Designing a minibinder against a hydrogenase maturation protease

The site on this hydrogenase maturation protease from Acidobacteriota mixes two kinds of chemistry. Leucines, alanines and aromatic rings offer a greasy surface, while nearby glutamates, an aspartate and an arginine need water or a polar partner. A binder has to cover the former without stranding the latter. All structures here, and the direction of each change in binding, came from computation and were not checked by experiment.

Target sequence: MHPRSRLPPPGPGRLAARVLCLGNELLADDALGAAVAAELERLGPEGVEVVFTPLTGFYLLEHLLDTPRLVVVDTIVSGAAPPGTIRTFREEDVQTPPGGSPHYVGLFEALAAARALGLAAPGEITLLAVEAADCSTVGGAMHPAVKAALPQVVRRVLNLLNGAGG

Starting binder sequence: DLIANMIKVMQGVIAIIEEAMKHDSPEAIEEYGKMHDLLEVAVRIFEKRYGRYMTPEDRRKFEEIKAFLASLN

Backbone model:
Amino acid sequence: MHPRSRLPPPGPGRLAARVLCLGNELLADDALGAAVAAELERLGPEGVEVVFTPLTGFYLLEHLLDTPRLVVVDTIVSGAAPPGTIRTFREEDVQTPPGGSPHYVGLFEALAAARALGLAAPGEITLLAVEAADCSTVGGAMHPAVKAALPQVVRRVLNLLNGAGG
Amino acid sequence: DLIANMIKVMQGVIAIIEEAMKHDSPEAIEEYGKMHDLLEVAVRIFEKRYGRYMTPEDRRKFEEIKAFLASLN
């Protein structure tokens, strides 16, 4: 008998969910993702991996893998709502992705690539988009309304992870 | 086989890169950049996760993909 290959690399094979917080800490309101990740890590929800990354496009691909559920936190500058407004989108809702953030536009391209490559993409994806005032000023401060939304963003993430049907 | 199918997809990405390289339009330049990034990421993931599970045939094909990627720098 030919020796079988070893089991897949160690990883989050028993992960219940991952929270992927996107952003760049240097870019004003785009720092929200790092703040959300820090608070979630402090709370330490069981079976949940929290990841913050400034990566975009196909460089997100590894962060999509090996979790049954993925909650993505990102900021948008759409002008459609006041800063700090939280909107939830599921994958089926994102036939026409909301504008104002390059991060999540590349997210769904990376997800499609993961599936095409036969990689272990998540079965359930939710995007939490937070309306921002400014995601481009280097060294800019976070808008007070965006900063004030942080506790609610964290609570919405935790509620999604617990799910009414879960 | 899952690994063999993954390699075929990466070879398809190479074909897209090669076609984009024949043109100098803004669309072709953008497609080249996206597909180059995809191939770079896919090769890294594949080596890390599946390198030890490849058959000798799959390894040969994967090494050709890596050599192609290296030639783009």

The 73-residue binder began with most of its interface on helix 2. Its M35, L38, V41, A42 and I45 covered target F58, Y59, L61, A113, L117 and L119, and its D37 and E40 hydrogen-bonded to target Y59. Binder K34, R44 and R49 formed salt bridges with target E109, E62 and D66, respectively. From helix 1, M6 and V9 met the target stretch from A116 to G118. Each round changed the template, meaning the best binder so far, and was compared with it.

Round 1 made Y53E in helix 2, and the predicted effect was neutral. The tyrosine had rested against target loop residues L7 and P8, whereas the glutamate found no lasting partner. Binder M6 gained contact with target L117. Either the ring contributed little or that gain offset its loss. The template stayed as it was.

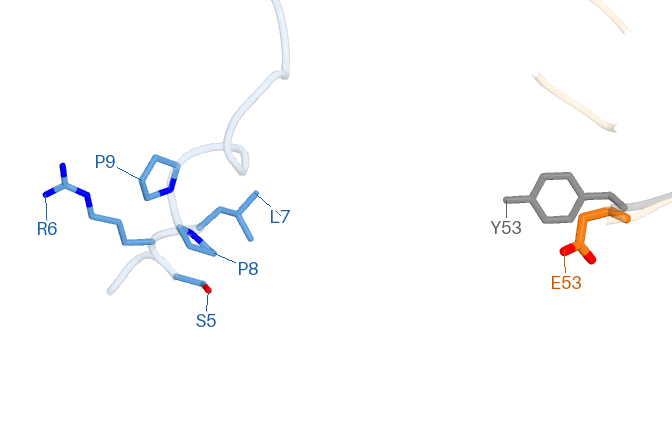
Y53E beside target R6, L7 and P8, with the old side chain gray, the new one orange and target residues blue. These views use one predicted model apiece and draw its polar contacts as dashes; the discussion ignores those that don't recur across predictions.

Round 2 combined L38E/Y50N in helix 2 and ranked far lower. Binder L38 had lain against target F58 and A113, and binder Y50 against target L119; the variant could not be placed reliably. Burying a carboxylate among nonpolar groups is costly and may explain this, though the loss of the tyrosine could also have mattered.

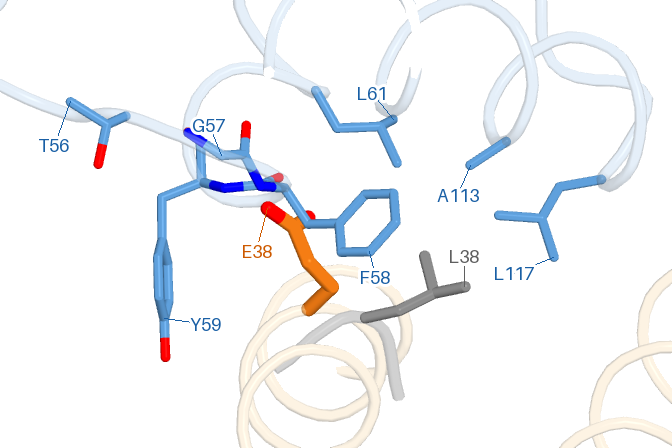
L38E laid onto the template's pose, with target F58, L61, A113 and L117.

In round 3, M6F/I45Y was predicted to diminish binding greatly. M6 in helix 1 had touched target G118, while I45 in helix 2 sat among target L61, E62 and L119. With aromatic rings at both positions, the binding arrangement became uncertain. Crowding is a plausible cause, but it cannot be assigned to either ring alone.

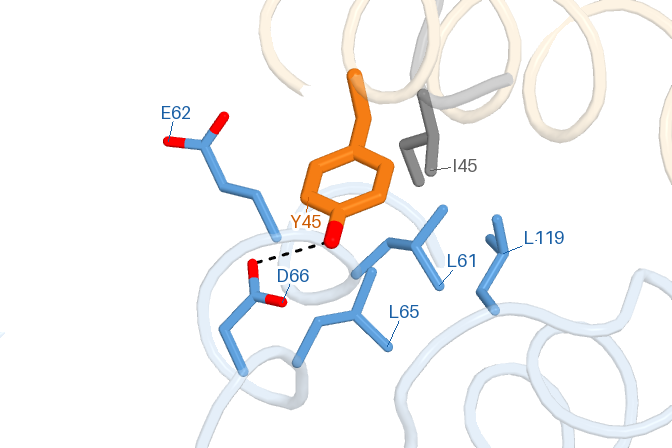
I45Y with target L61, E62, L65, D66 and L119.

Round 4 introduced L2Q/R49I, leaving the design much less likely to bind, by the model. L2 in helix 1 had only grazed target G118, but R49 in helix 2 had lain along target L65 and paired with target D66. No dependable complex emerged. Isoleucine cannot form that salt bridge, which makes R49I a suspect, although its effect was not isolated.

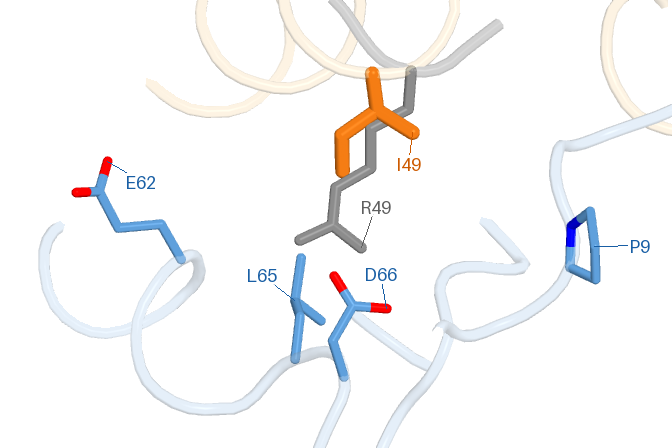
R49I with target P9, E62, L65 and D66.

E31N, in helix 2, was predicted to be harmful in round 5. Neither glutamate nor asparagine held a contact with the target, and the only difference was an added contact between binder I45 and target L65. The contacts do not explain the result. Asparagine generally favors helices less than glutamate does, so the cost may have arisen within the binder.

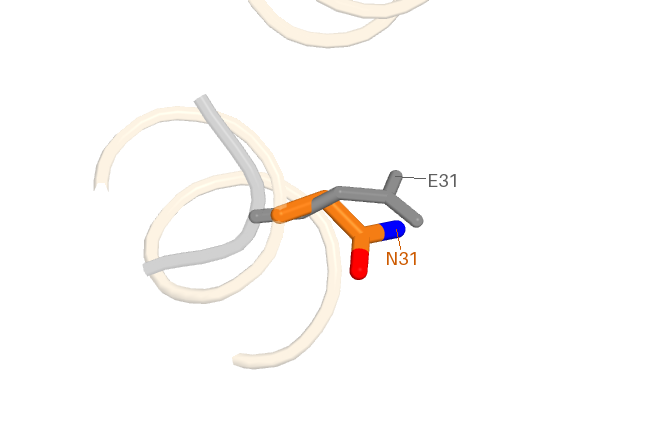
E31N, with no target residue near enough to be drawn.

Round 6 tried M35R in helix 2, and the predicted effect was negative. Methionine had leaned on the ring of target F58, while arginine settled against nothing on the target. Binder A42 also lost target L117, although binder I45 gained target L65. A flexible nonpolar chain probably suits this ring better than a charged one that prefers water.

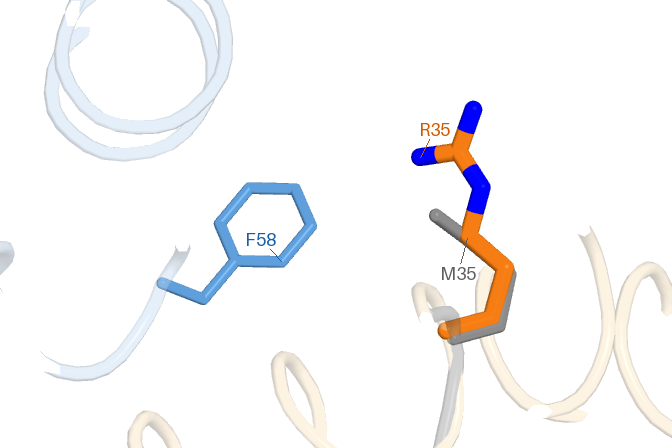
M35R beside target F58.

With V9L in helix 1, the design in round 7 ranked lower. Valine had touched both A116 and L117 of the target. Leucine kept only L117, and binder A42 lost its own contact with that residue. The longer side chain may have disturbed the way the two binder helices shared this target leucine.

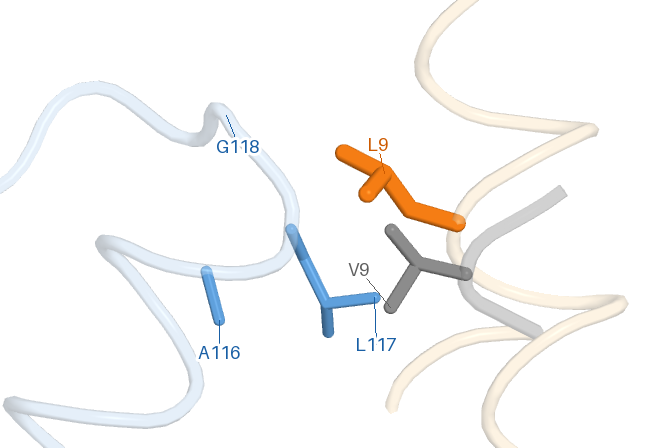
V9L with target A116, L117 and G118.

Round 8 brought Q11E/D58E, which was predicted to boost binding. Position 11 in helix 1 had no stable target partner before or after. In helix 3, binder D58 had none either, but E58 formed a salt bridge with target R6. Glutamate's extra methylene plausibly let the same charge reach the arginine, though a contribution from Q11E cannot be excluded. Both changes entered the template.

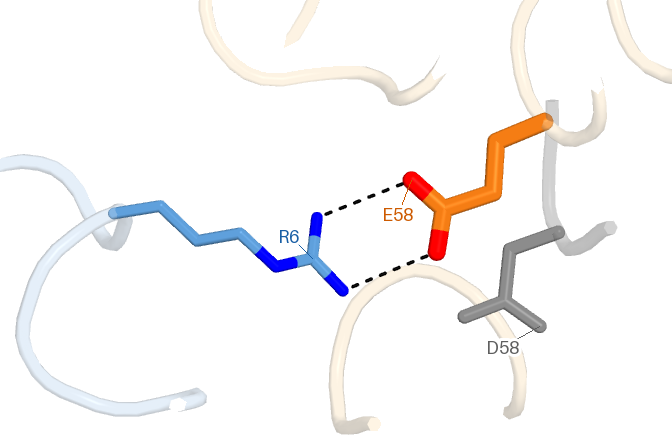
D58E beside target R6.

In round 9, L38R in helix 2 was predicted to be very harmful. The leucine's contacts with target F58 and A113 gave way to a complex that could not be modelled with confidence. This time position 38 changed alone. Together with the glutamate in round 2, the result suggests that this nonpolar patch accepts neither sign of charge.

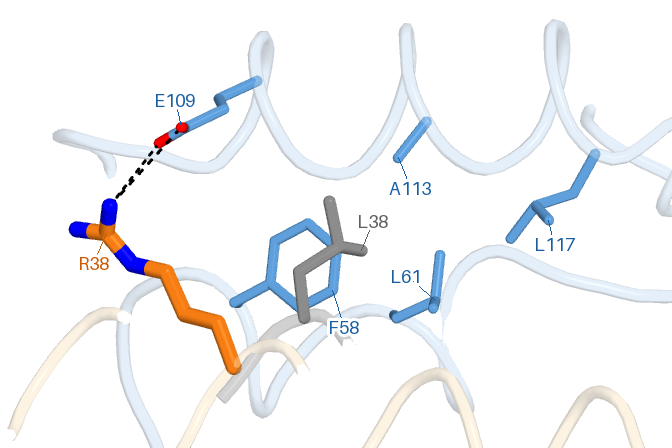
L38R with target F58, L61, E109, A113 and L117.

Round 10 tested M21Q in helix 1, which was predicted to be harmless but brought no gain. Neither side chain engaged the target, so a polar replacement of similar length apparently had little to disturb. The change was not carried forward.

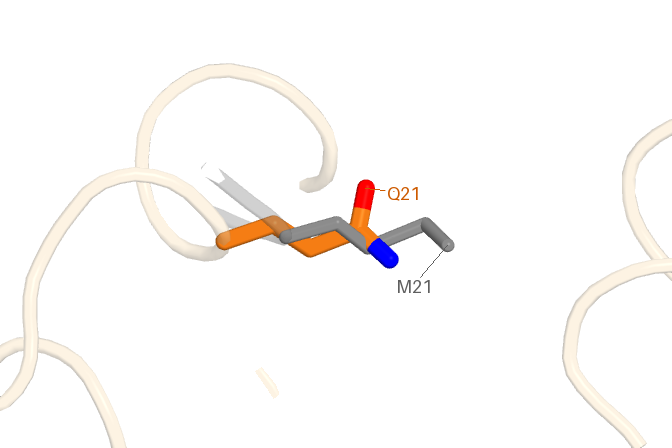
M21Q, with no target residue within drawing range.

Round 11 paired E31L/Y53F in helix 2, and the predicted effect was strongly negative. Position 31 remained without a target partner. Binder F53 kept the tyrosine's backbone hydrogen bond to target R6 and its contact with P8, while trading packing against target L7 for R6. So modest a shift hardly explains the drop. Both designs lacking binder E31 fell, which hints that this glutamate mattered indirectly.

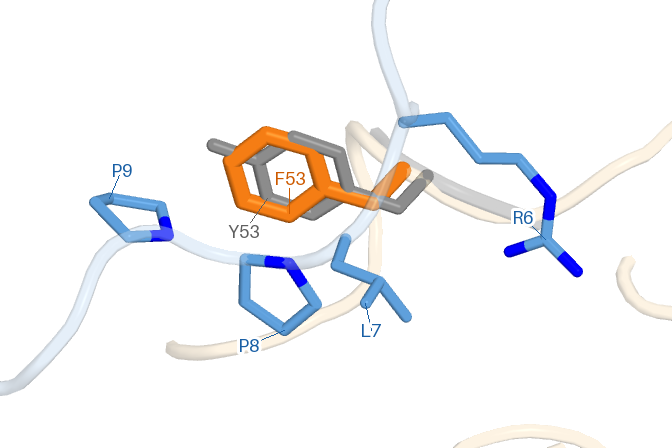
Y53F with target R6, L7, P8 and P9.

I45V in helix 2 made the design in round 12 less likely to bind, by the model. Valine still met target E62 and L119 but no longer reached target L61. The two side chains are both nonpolar and branch at the same point, so isoleucine's additional carbon probably filled useful space.

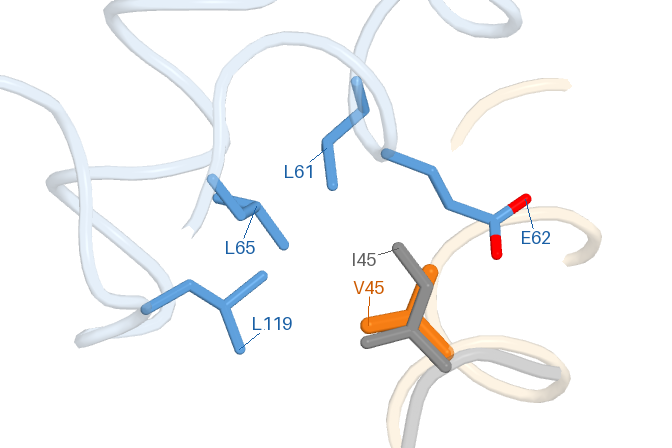
I45V among target L61, E62, L65 and L119.

Round 13 put L38W/I45K into helix 2 and ranked far lower. The original residues had covered target F58, A113, L61, E62 and L119 between them, and the variant had no trustworthy placement. Tryptophan may have been too bulky, lysine may have brought charge too close to the target leucines, or both.

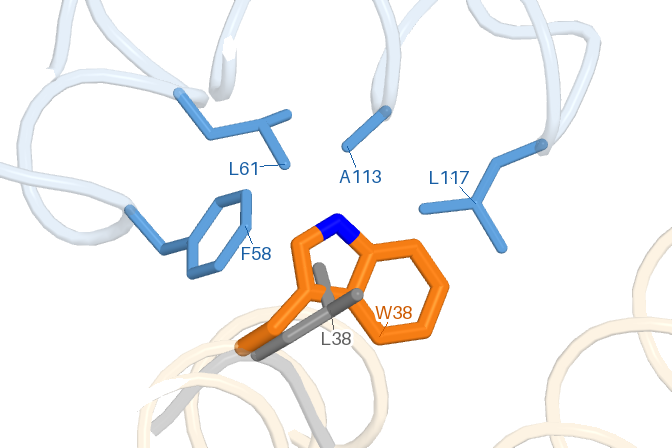
L38W laid onto the template's pose, with target F58, L61, A113 and L117.

In round 14, V9F in helix 1 was predicted to diminish binding. Phenylalanine touched target A116 and L117 just as valine had, so the contacts give no explanation. Read alongside V9L, the result suggests that extra hydrophobic bulk fits poorly here even when the same neighbors stay within reach.

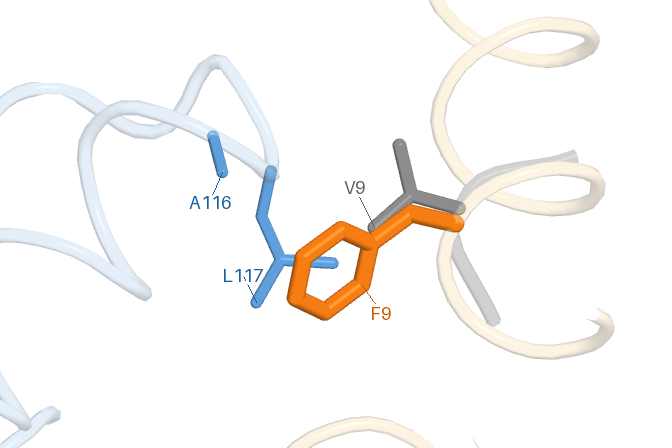
V9F beside target A116 and L117.

Round 15 made K34M in helix 2, with a negative predicted effect. Lysine's salt bridge to target E109 was replaced by a glancing contact with target F58, which binder V41 now touched as well. Methionine has similar reach but no charge, so the ion pair was probably worth more than the added nonpolar contact.

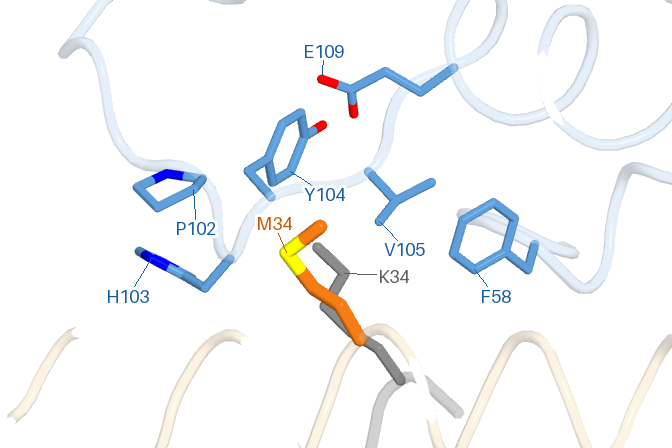
K34M with target F58, E109 and the stretch from P102 to V105.

Round 16 made M54L in the loop after helix 2, and the design ranked higher. Methionine had brushed target R6, and leucine had no persistent contact, but the interface shifted elsewhere. Binder L2 met target G118, binder I3 met target R6, and binder N5 hydrogen-bonded to the backbone of target A116. Meanwhile binder M6, R49 and Y50 lost their packing against target G118, L65 and L119, respectively. Leucine may have acted indirectly, helping to seat the start of helix 1. M54L joined the template.

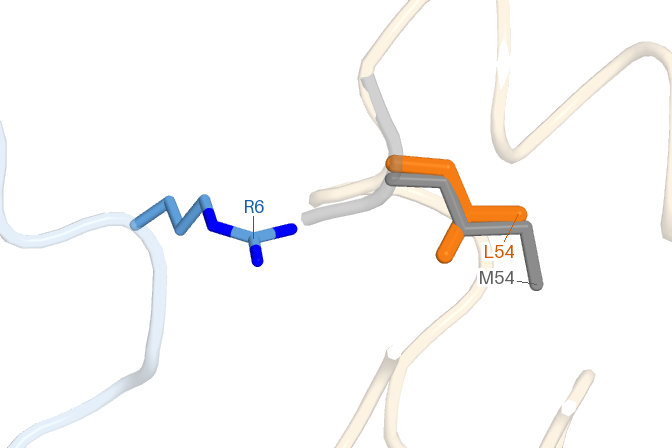
M54L beside target R6.

E64A in helix 3 left predicted binding about unchanged in round 17. Neither glutamate nor alanine kept in touch with the target, and this charge appeared dispensable. The template retained E64.

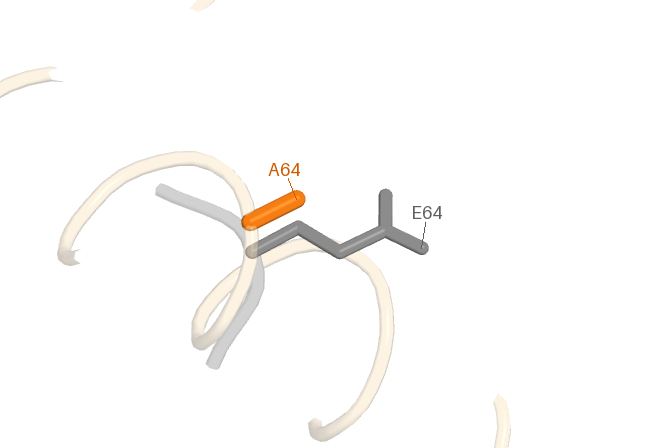
E64A, with no target residue close enough to show.

In round 18, L2W/R49K was predicted to diminish binding sharply. In helix 1, tryptophan lost the leucine's contact with target G118, while in helix 2 lysine preserved the salt bridge to target D66. The hydrogen bond from binder N5 to target A116 disappeared, as did a salt bridge from binder K48 to target E62. The large ring may have unseated helix 1, but keeping a salt bridge does not prove that R49K was harmless.

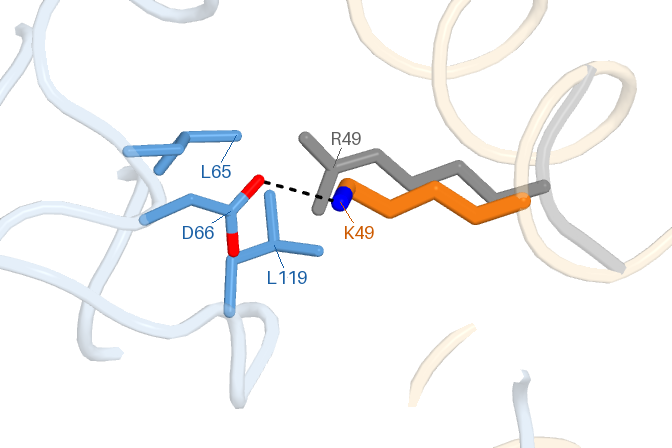
R49K with target L65, D66 and L119.

Round 19 joined V9A/Y53R, in helices 1 and 2, and was predicted to be harmful. Alanine still touched target L117, but arginine gave up the tyrosine's hold on target L7 and P8. The contacts that binder L2, I3 and N5 had gained in round 16 also vanished. Either change could have loosened that end of the interface.

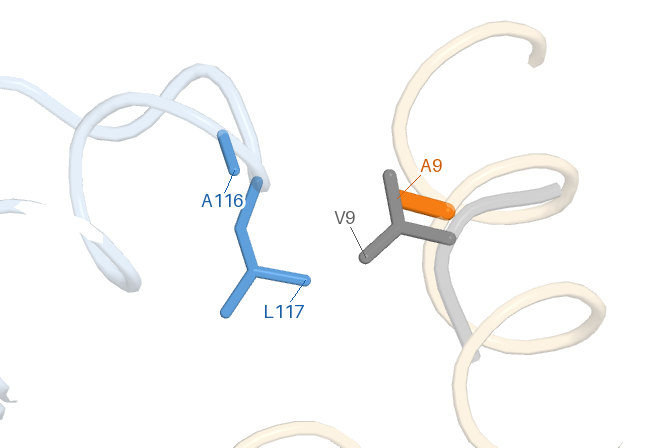
V9A beside target A116 and L117.

The best design was the template from round 16, carrying Q11E/M54L/D58E. It ranked far higher than the starting binder, and its interface was predicted with confidence.

Final binder sequence: DLIANMIKVMEGVIAIIEEAMKHDSPEAIEEYGKMHDLLEVAVRIFEKRYGRYLTPEERRKFEEIKAFLASLN

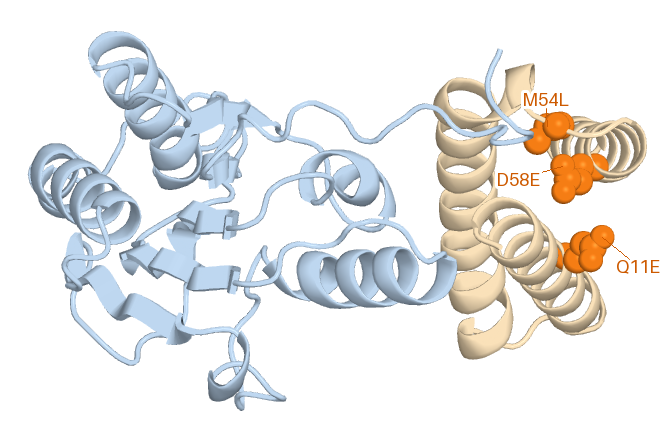
The whole final complex, with the target pale blue, the binder pale orange and side chains that differ from the start as orange spheres.

The predictions favor a binder with a closely fitted nonpolar face on helix 2. They call for leucine at position 38, against target F58 and A113, isoleucine at 45, beside target E62 and L119, and methionine at 35, on target F58. Binder V41 and A42 completed that face, and binder D37 and E40 hydrogen-bonded to target Y59, though these four were never varied. On helix 1, valine was preferred to larger residues at position 9, next to target L117.

Around this core, the predictions favor complementary charges with enough reach. The clearest case was binder K34 opposite target E109, and the best design also paired its K48 with target E62, its R49 with target D66, and its D1 and E58 with target R6. Leucine at binder position 54 and glutamate at 31 were favored without any lasting target contact, the leucine coinciding with closer engagement of binder L2, I3 and N5. The changes to avoid are adding charge to the nonpolar face, shortening position 45, enlarging position 9 and neutralizing position 34. Large rings at binder positions 2, 6, 38 and 45 also belonged to designs that ranked far lower, although each came with a second change.